# Recognition of a DUF6985 Domain by a Minibinder

The target is a DUF6985 domain-containing protein from Bacillales.

Target sequence: MHFRNDMSHFLHRVEMALFTYYQENYLEYRELVGEDEADKVTPEIQTIAELNSFVTPTELIVRRVRENGIRRLGLLFDCCWDDNGVGVRIENESIVEIGYQDIVL

Starting binder sequence: QNFSFFPFFLRFKILKKNKKNKKGTKPFKEATFFVRRDEKEKTRALILFVSFALSLLDDDDDEEAIVTFSFNGYDFETVLRIILSLL

Modelled complex:
């Protein structure tokens, strides 16, 4: 049952990465969605917990483990600011990229 | 309707790419595991379902094939934990 402790740290890292991605990009998304919608779907937030209202996990992607042993995962989320959602690419439990969903396919 | 009695589900799809220069498209495989809200015995069956999906991926000769898992009502952490325990 040690996976629970390791999983909790891993999920926190995913949340931190999504939060960082949001902080780096939300001003641009506010411009795209427009003044009337910006405070609803791209608010300024201060905490990771505030982000949870705007993202929802939808899919998990598993690629075949290659001969080099690297385990490859993709996490897909719906998000309020972009119909294309957001994806997190993971290799051997390291977060290697966050961006549009195509980075995990 | 089955969905009114089975609000929770886990579905997998195996998606292929034709990068190996094979003629035609590889078969697409999918299955869905439906669970009622009041059933408590889903953990073993869920693990077997995920294990089956991963075994189909490993048996495929397309090294660029992927399996996608989509779900409704399941805790994201629970599904992820099962997948990671089997990799």
């Amino acid at each position: 049952m040690h996976f629970r402790n390791d999983m909790s740290h891993f999920l926190h890292r995913v949340e931190m990465a999504l939060f960082t991605y949001y902080q780096e990009n939300y001003l641009e998304y506010r411009e795209l969605v427009g003044e009337d919608e910006a405070d609803k779907v791209t608010p300024e937030i201060q905490t990771i917990a505030e982000l949870n209202s705007f993202v929802t996990p939808t899919e998990l992607i598993v690629r075949r483990v290659r001969e080099n042993g690297i385990r490859r995962l993709g996490l897909l989320f719906d998000c309020c600011w972009d119909d294309n959602g957001v994806g997190v690419r993971i290799e051997n439990e390291s977060i290697v990229e966050i961006g549009y969903q195509d980075i995990v396919l | 309707q089955n969905f009114s009695f089975f609000p929770f589900f886990l579905r997998f799809k195996i998606l292929k790419k034709n990068k190996k220069n094979k003629k035609g498209t590889k078969p697409f495989k999918e299955a869905t595991f439906f669970v009622r809200r009041d059933e408590k015995e889903k953990t073993r069956a869920l693990i077997l379902f995920v294990s089956f999906a991963l075994s189909l991926l490993d048996d495929d000769d397309d090294e660029e094939a992927i399996v996608t898992f989509s779900f409704n009502g399941y805790d994201f952490e629970t599904v992820l934990r099962i997948i990671l325990s089997l990799l």

All structures and outcomes here are computed rather than measured, with each replacement's effect inferred from the predicted interface.

## Around the target's strand

The first candidate, D62→S + F71→E + F76→Y, is predicted to be a much worse binder than the starting design. The binder's loop residue F71 lies across the target's T58, E59 and L60, whereas glutamate only grazes T58. In the binder's second helix, tyrosine at 76 keeps the target's P57 and L60 but loses L11 and L75. Thinner nonpolar contact probably outweighs the backbone hydrogen bond that S62 gains with the target's R64.

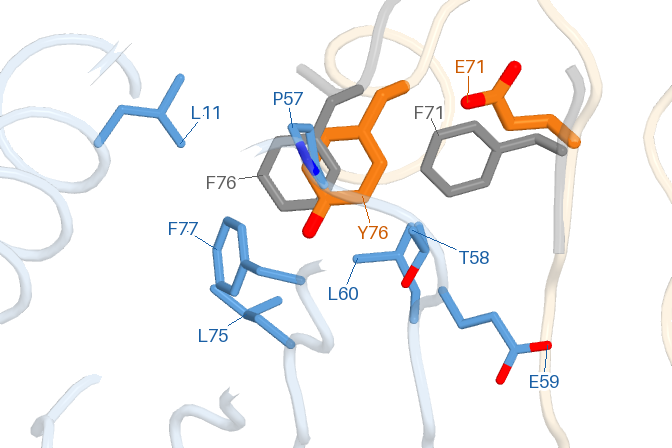
F76→Y and F71→E near the target's L11, P57, T58, E59 and L60, with old side chains gray, new ones orange and target residues blue. These views use one predicted model apiece and draw its polar contacts as dashes; the text counts only contacts that most of the models share.

Judged against the starting design, the K22→L + S85→E + L87→Q candidate has a firmer predicted hold. Position 85, previously without a steady partner, now forms a salt bridge with the target's R4. The terminal glutamine stays beside the target's R71 and trades V62 for V65, while L22 makes no lasting contact in this model. The charge pair is a plausible contributor, though it is not tested alone. This candidate becomes the incumbent.

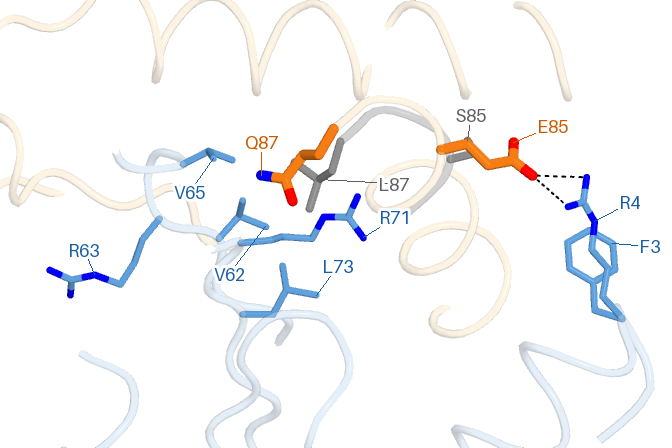
L87→Q and S85→E with the target's R4, V62, V65 and R71.

I66→A + F71→Y + E77→R is expected to lower affinity. Alanine in the binder's third strand is too short to reach the target's I61, touching only R63. Y71 keeps the old ring's partners and adds hydrogen bonds to the target's backbone at T58 and E59, and R77 still meets the target's L11. The new bonds evidently do not compensate for what is lost, which includes backbone hydrogen bonds from the binder's first helix to the target's R64.

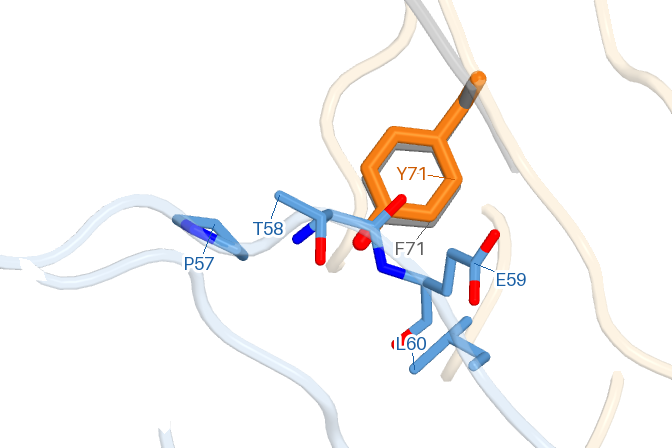
F71→Y beside the target's P57, T58, E59 and L60.

L54→F + V79→Y + I83→Y gives a much worse binder in the prediction. All three helical positions face the target's L60 or V62. F54 and Y79 keep their partners, but Y83 exchanges L60 for L73, and the binder's L57 loses the target's V62 and R63. The rings may be too bulky for a space that aliphatic side chains already fill.

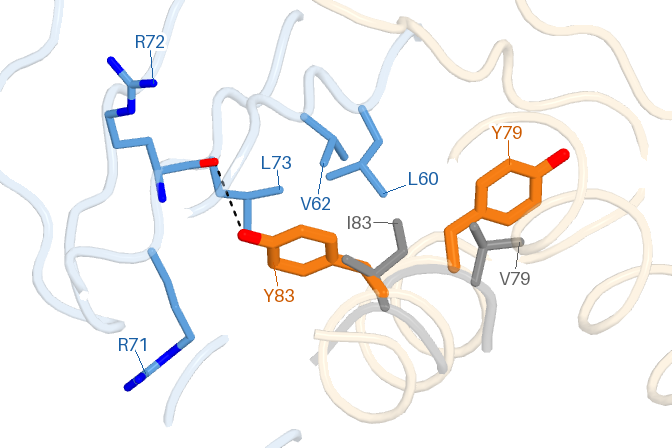
I83→Y and V79→Y with the target's L60, V62 and L73.

With G24→K + D60→V + T68→V, the modelled hold is firmer than the incumbent's. Valine suits a strand and swaps the hydroxyl of the binder's T68 for a methyl group, extending its contact from the target's I61 to E59 as well. V60 preserves the backbone hydrogen bond to the target's R64, and K24 has no steady partner. Better strand packing is one possible explanation, and all three replacements pass into the new incumbent.

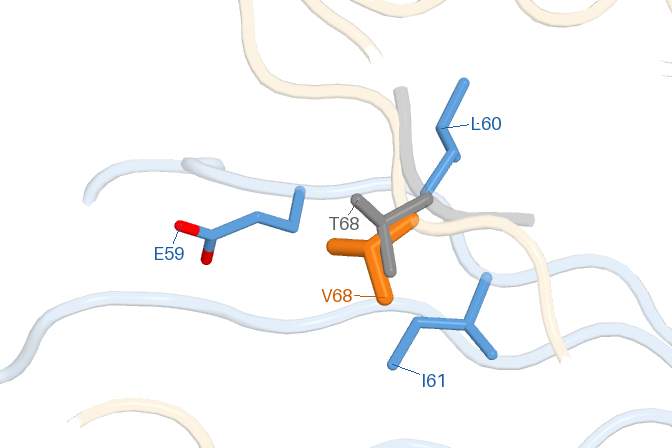
T68→V against the target's E59, L60 and I61.

## The face of the binder's second helix

D62→Q + F76→V + E77→Y is expected to reduce affinity. V76 reaches the target's P57 and L60 but falls short of L11 and L75, and Y77 keeps L11 while losing M7. Q62 gains a backbone hydrogen bond to the target's R64. Farther away, the binder's L22, which in the incumbent has settled against the target's E59 and Q101, loses those contacts. Reduced coverage of the nonpolar patch is a likely cost.

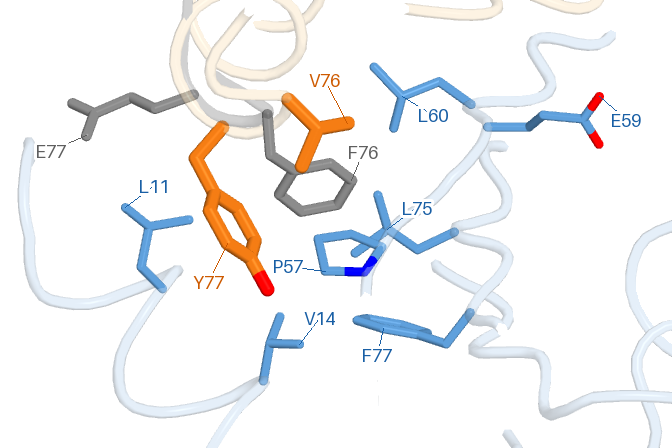
F76→V and E77→Y near the target's L11, P57, L60 and L75.

N21→Y + F76→E + E77→V also yields a worse predicted binder. Glutamate at 76 brings a charge to a hydrophobic site and retains only the target's P57. V77 loses the target's M7, and Y21 gives up the loop's faint contacts with the target's N84, Q101 and L105. Tyrosine, valine and glutamate at 76 all cover less than phenylalanine, suggesting a preference for that ring, although each comes with other replacements.

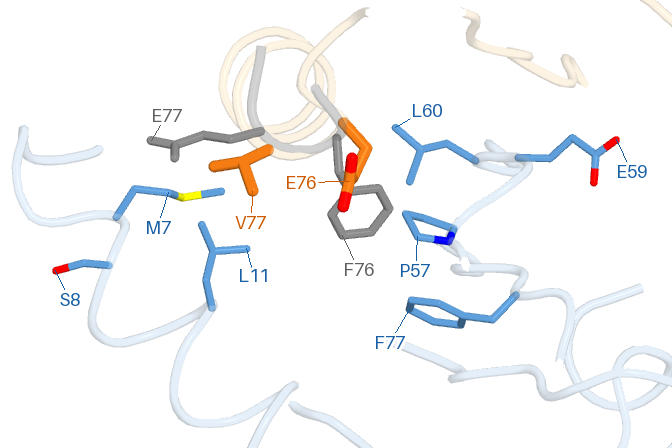
F76→E and E77→V with the target's M7, L11, P57 and L60.

Against the incumbent, the R81→Y candidate's computed hold is neither firmer nor looser. Tyrosine keeps arginine's contact with the target's M7 and adds F3, while the binder's F76 and E77 slip from the target's L11 and M7, respectively. Gains and losses seem to cancel, and R81 stays.

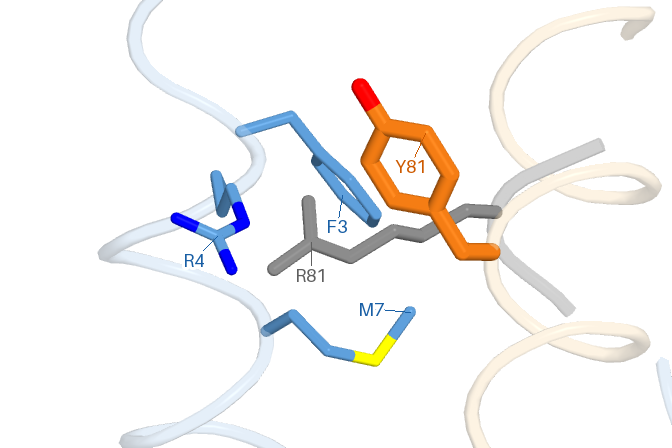
R81→Y beside the target's F3, R4 and M7.

K20→E + D58→P + L84→R is expected to weaken binding. The helical L84 rests against the target's R71; arginine instead touches M7 and forms a salt bridge with E93. P58 makes a backbone hydrogen bond to the target's R64. E20 loses lysine's light contact with the target's D102 and L105, perhaps through repulsion from D102, and the binder's L22 again leaves E59 and Q101. A new salt bridge does not guarantee a net gain.

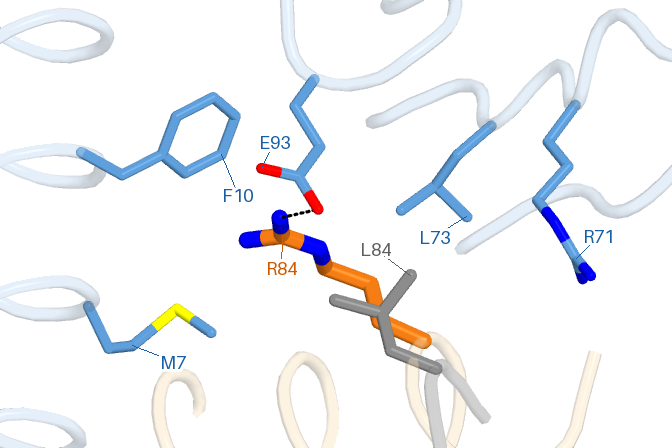
L84→R with the target's M7, R71 and E93.

G73→P alone makes a better predicted binder. Glycine, at the start of the second helix, has no steady contact, whereas the proline ring nestles against the target's T56 and P57. The binder's S70 also gains a hydrogen bond to the target's E59, and L80 regains the target's L60, although contacts with the target's R71 loosen. Proline fits well in a helix's first turn, so it may stiffen the backbone while adding nonpolar surface. This candidate is the new incumbent.

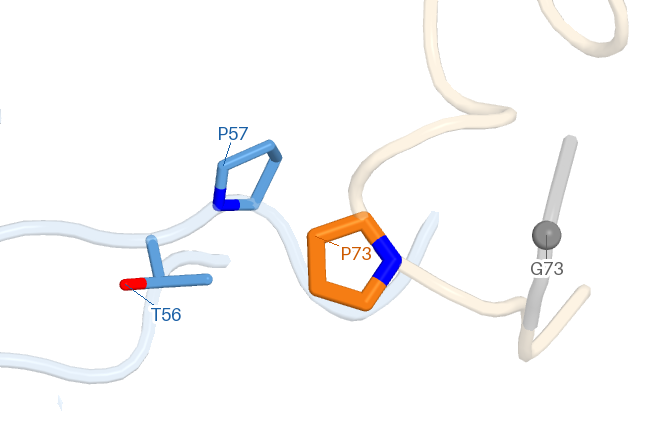
G73→P beside the target's T56 and P57, with the old binder laid onto the new pose.

The R81→E candidate holds the target about as firmly as the incumbent in the model. Glutamate keeps contact with the target's M7 and forms a salt bridge with R4, yet brings no clear benefit. Since arginine, tyrosine and glutamate all touch M7 and fare alike, this position appears tolerant. R81 is retained.

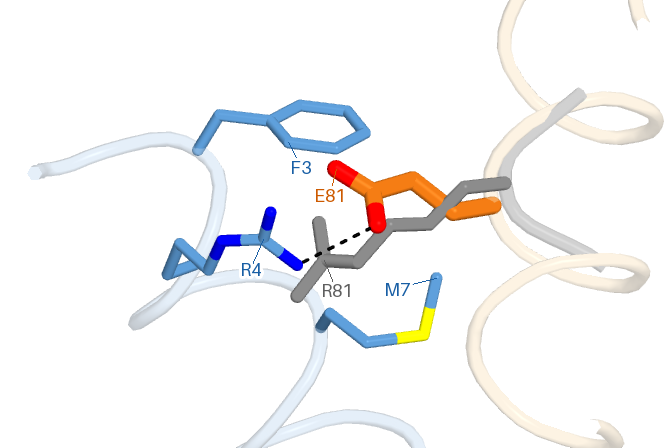
R81→E with the target's F3, R4 and M7.

## The binder's third strand and adjoining loop

V67→A is expected to lower affinity. The main-chain hydrogen bond to the target's V62 survives, but alanine loses valine's side-chain contact with that residue. The binder's N21 and L22 also lose hydrogen bonds to the target's N84 and Q101. This single replacement suggests that backbone pairing needs support from a branched side chain, which both favors a strand and covers its partner.

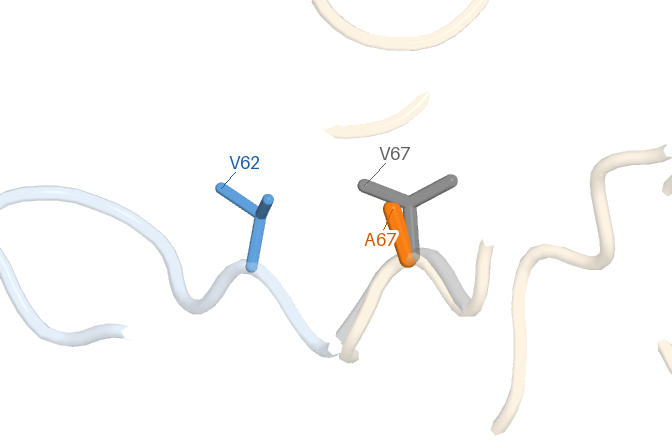
V67→A opposite the target's V62.

L54→I + E64→Q + I66→L brings no appreciable change in predicted binding, and the incumbent stands. Leucine at 66 keeps the target's I61, R63 and L105. I54 loses the target's V62, and Q64 gives up salt bridges with R63 and R72, while the binder's R81 and E85 gain contact with the target's F3. Those salt bridges seem dispensable here, perhaps because gains elsewhere offset them.

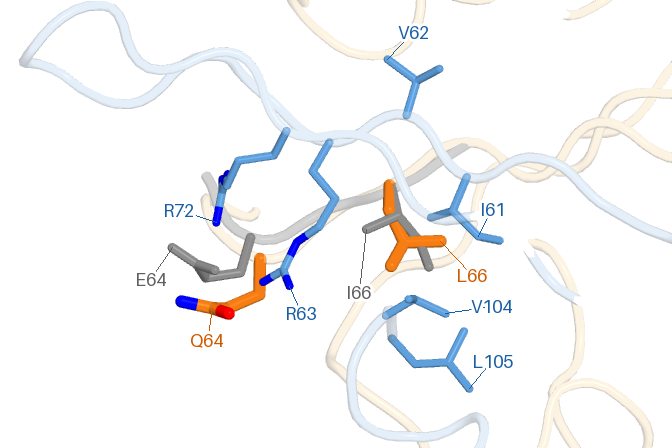
I66→L and E64→Q near the target's I61, R63, R72 and L105.

Compared with the incumbent, the I66→E + E77→M + E85→A candidate has a far looser predicted hold. E66 forms a salt bridge with the target's R63 and still touches I61, but loses L105. M77 loses the target's M7, A85 loses a slight contact with R4, and the binder's N21 and L22 shed contacts again. Charge may be a poor substitute for aliphatic surface at 66, though the other replacements could share the cost.

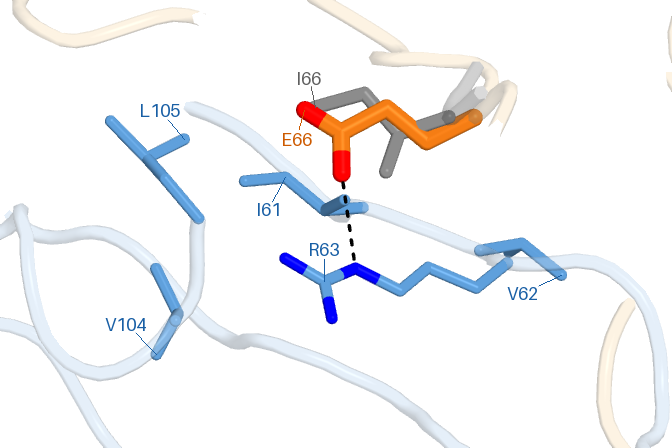
I66→E with the target's I61, R63 and L105.

V60→M + E64→A + F69→W is expected to lower affinity sharply. The binder's F69 pairs its backbone with the target's L60 and lays its ring on V62; tryptophan does neither, merely brushing T58 and E59, and the whole pose shifts. A64 loses the salt bridges to the target's R63 and R72, while M60 keeps its backbone bond to R64. Because those bridges were lost earlier without evident penalty, the oversized indole is the likelier cause.

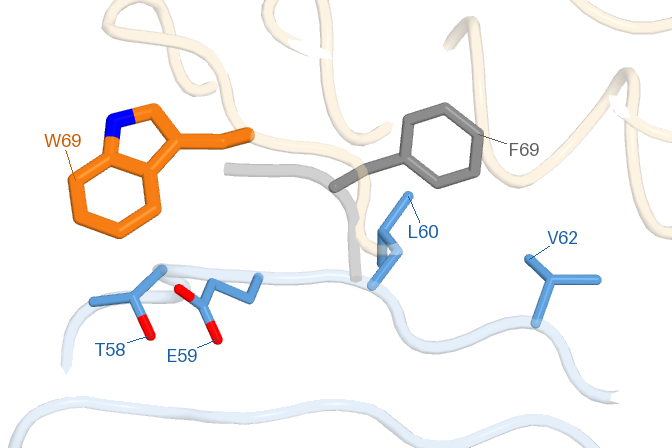
F69→W near the target's T58, E59, L60 and V62.

I66→W + S70→Q + Q87→E is predicted to make a much worse binder. W66 touches the same target residues as isoleucine, Q70 keeps the hydrogen bond to the target's E59, and E87 gains a backbone bond to the target's R71. These local contacts do not explain the decline. The binder's N21 and L22 lose their hydrogen bonds, possibly because the large ring displaces their loop.

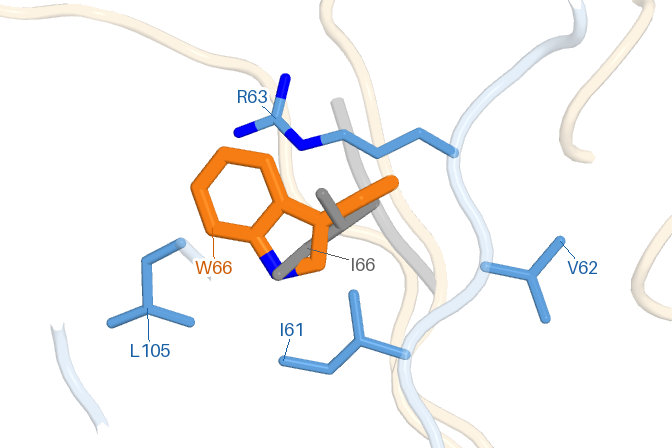
I66→W against the target's I61, R63 and L105.

## The assembled interface

The best design overall carries K22→L + G24→K + D60→V + T68→V + G73→P + S85→E + L87→Q. Its interface is confidently modelled, and its predicted binding is far better than that of the starting design.

Final binder sequence: QNFSFFPFFLRFKILKKNKKNLKKTKPFKEATFFVRRDEKEKTRALILFVSFALSLLDDVDDEEAIVVFSFNPYDFETVLRIILELQ

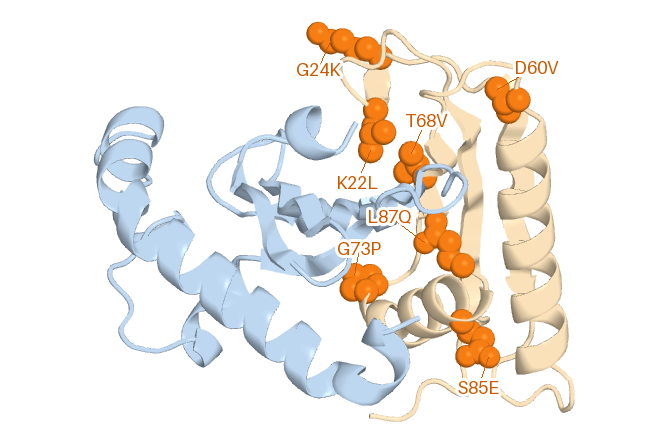
The final complex, with the target pale blue, the binder pale orange and side chains that differ from the start as orange spheres.

The predictions favor a binder whose strand pairs with the target's L60 and V62 through F69 and V67. Beside that pairing, they favor isoleucine or leucine at binder position 66, valine at 68 and phenylalanine at 71. The binder's second helix does best with proline at 73 against the target's T56 and P57, phenylalanine at 76 between L11 and L60, and aliphatic residues at 79, 80 and 83 over L60 and V62. Position 81 accepts varied chemistry.

At the margins, the favored design keeps backbone hydrogen bonds to the target's R64 and holds the binder's N21 and L22 against the target's N84 and Q101. The predictions argue against trimming V67 and, less directly, against enlarging positions 66, 69, 79 and 83 or placing charges at 66, 71 and 76. Extra salt bridges are unreliable gains; this target appears to prefer closely fitted nonpolar side chains around an intact strand pairing.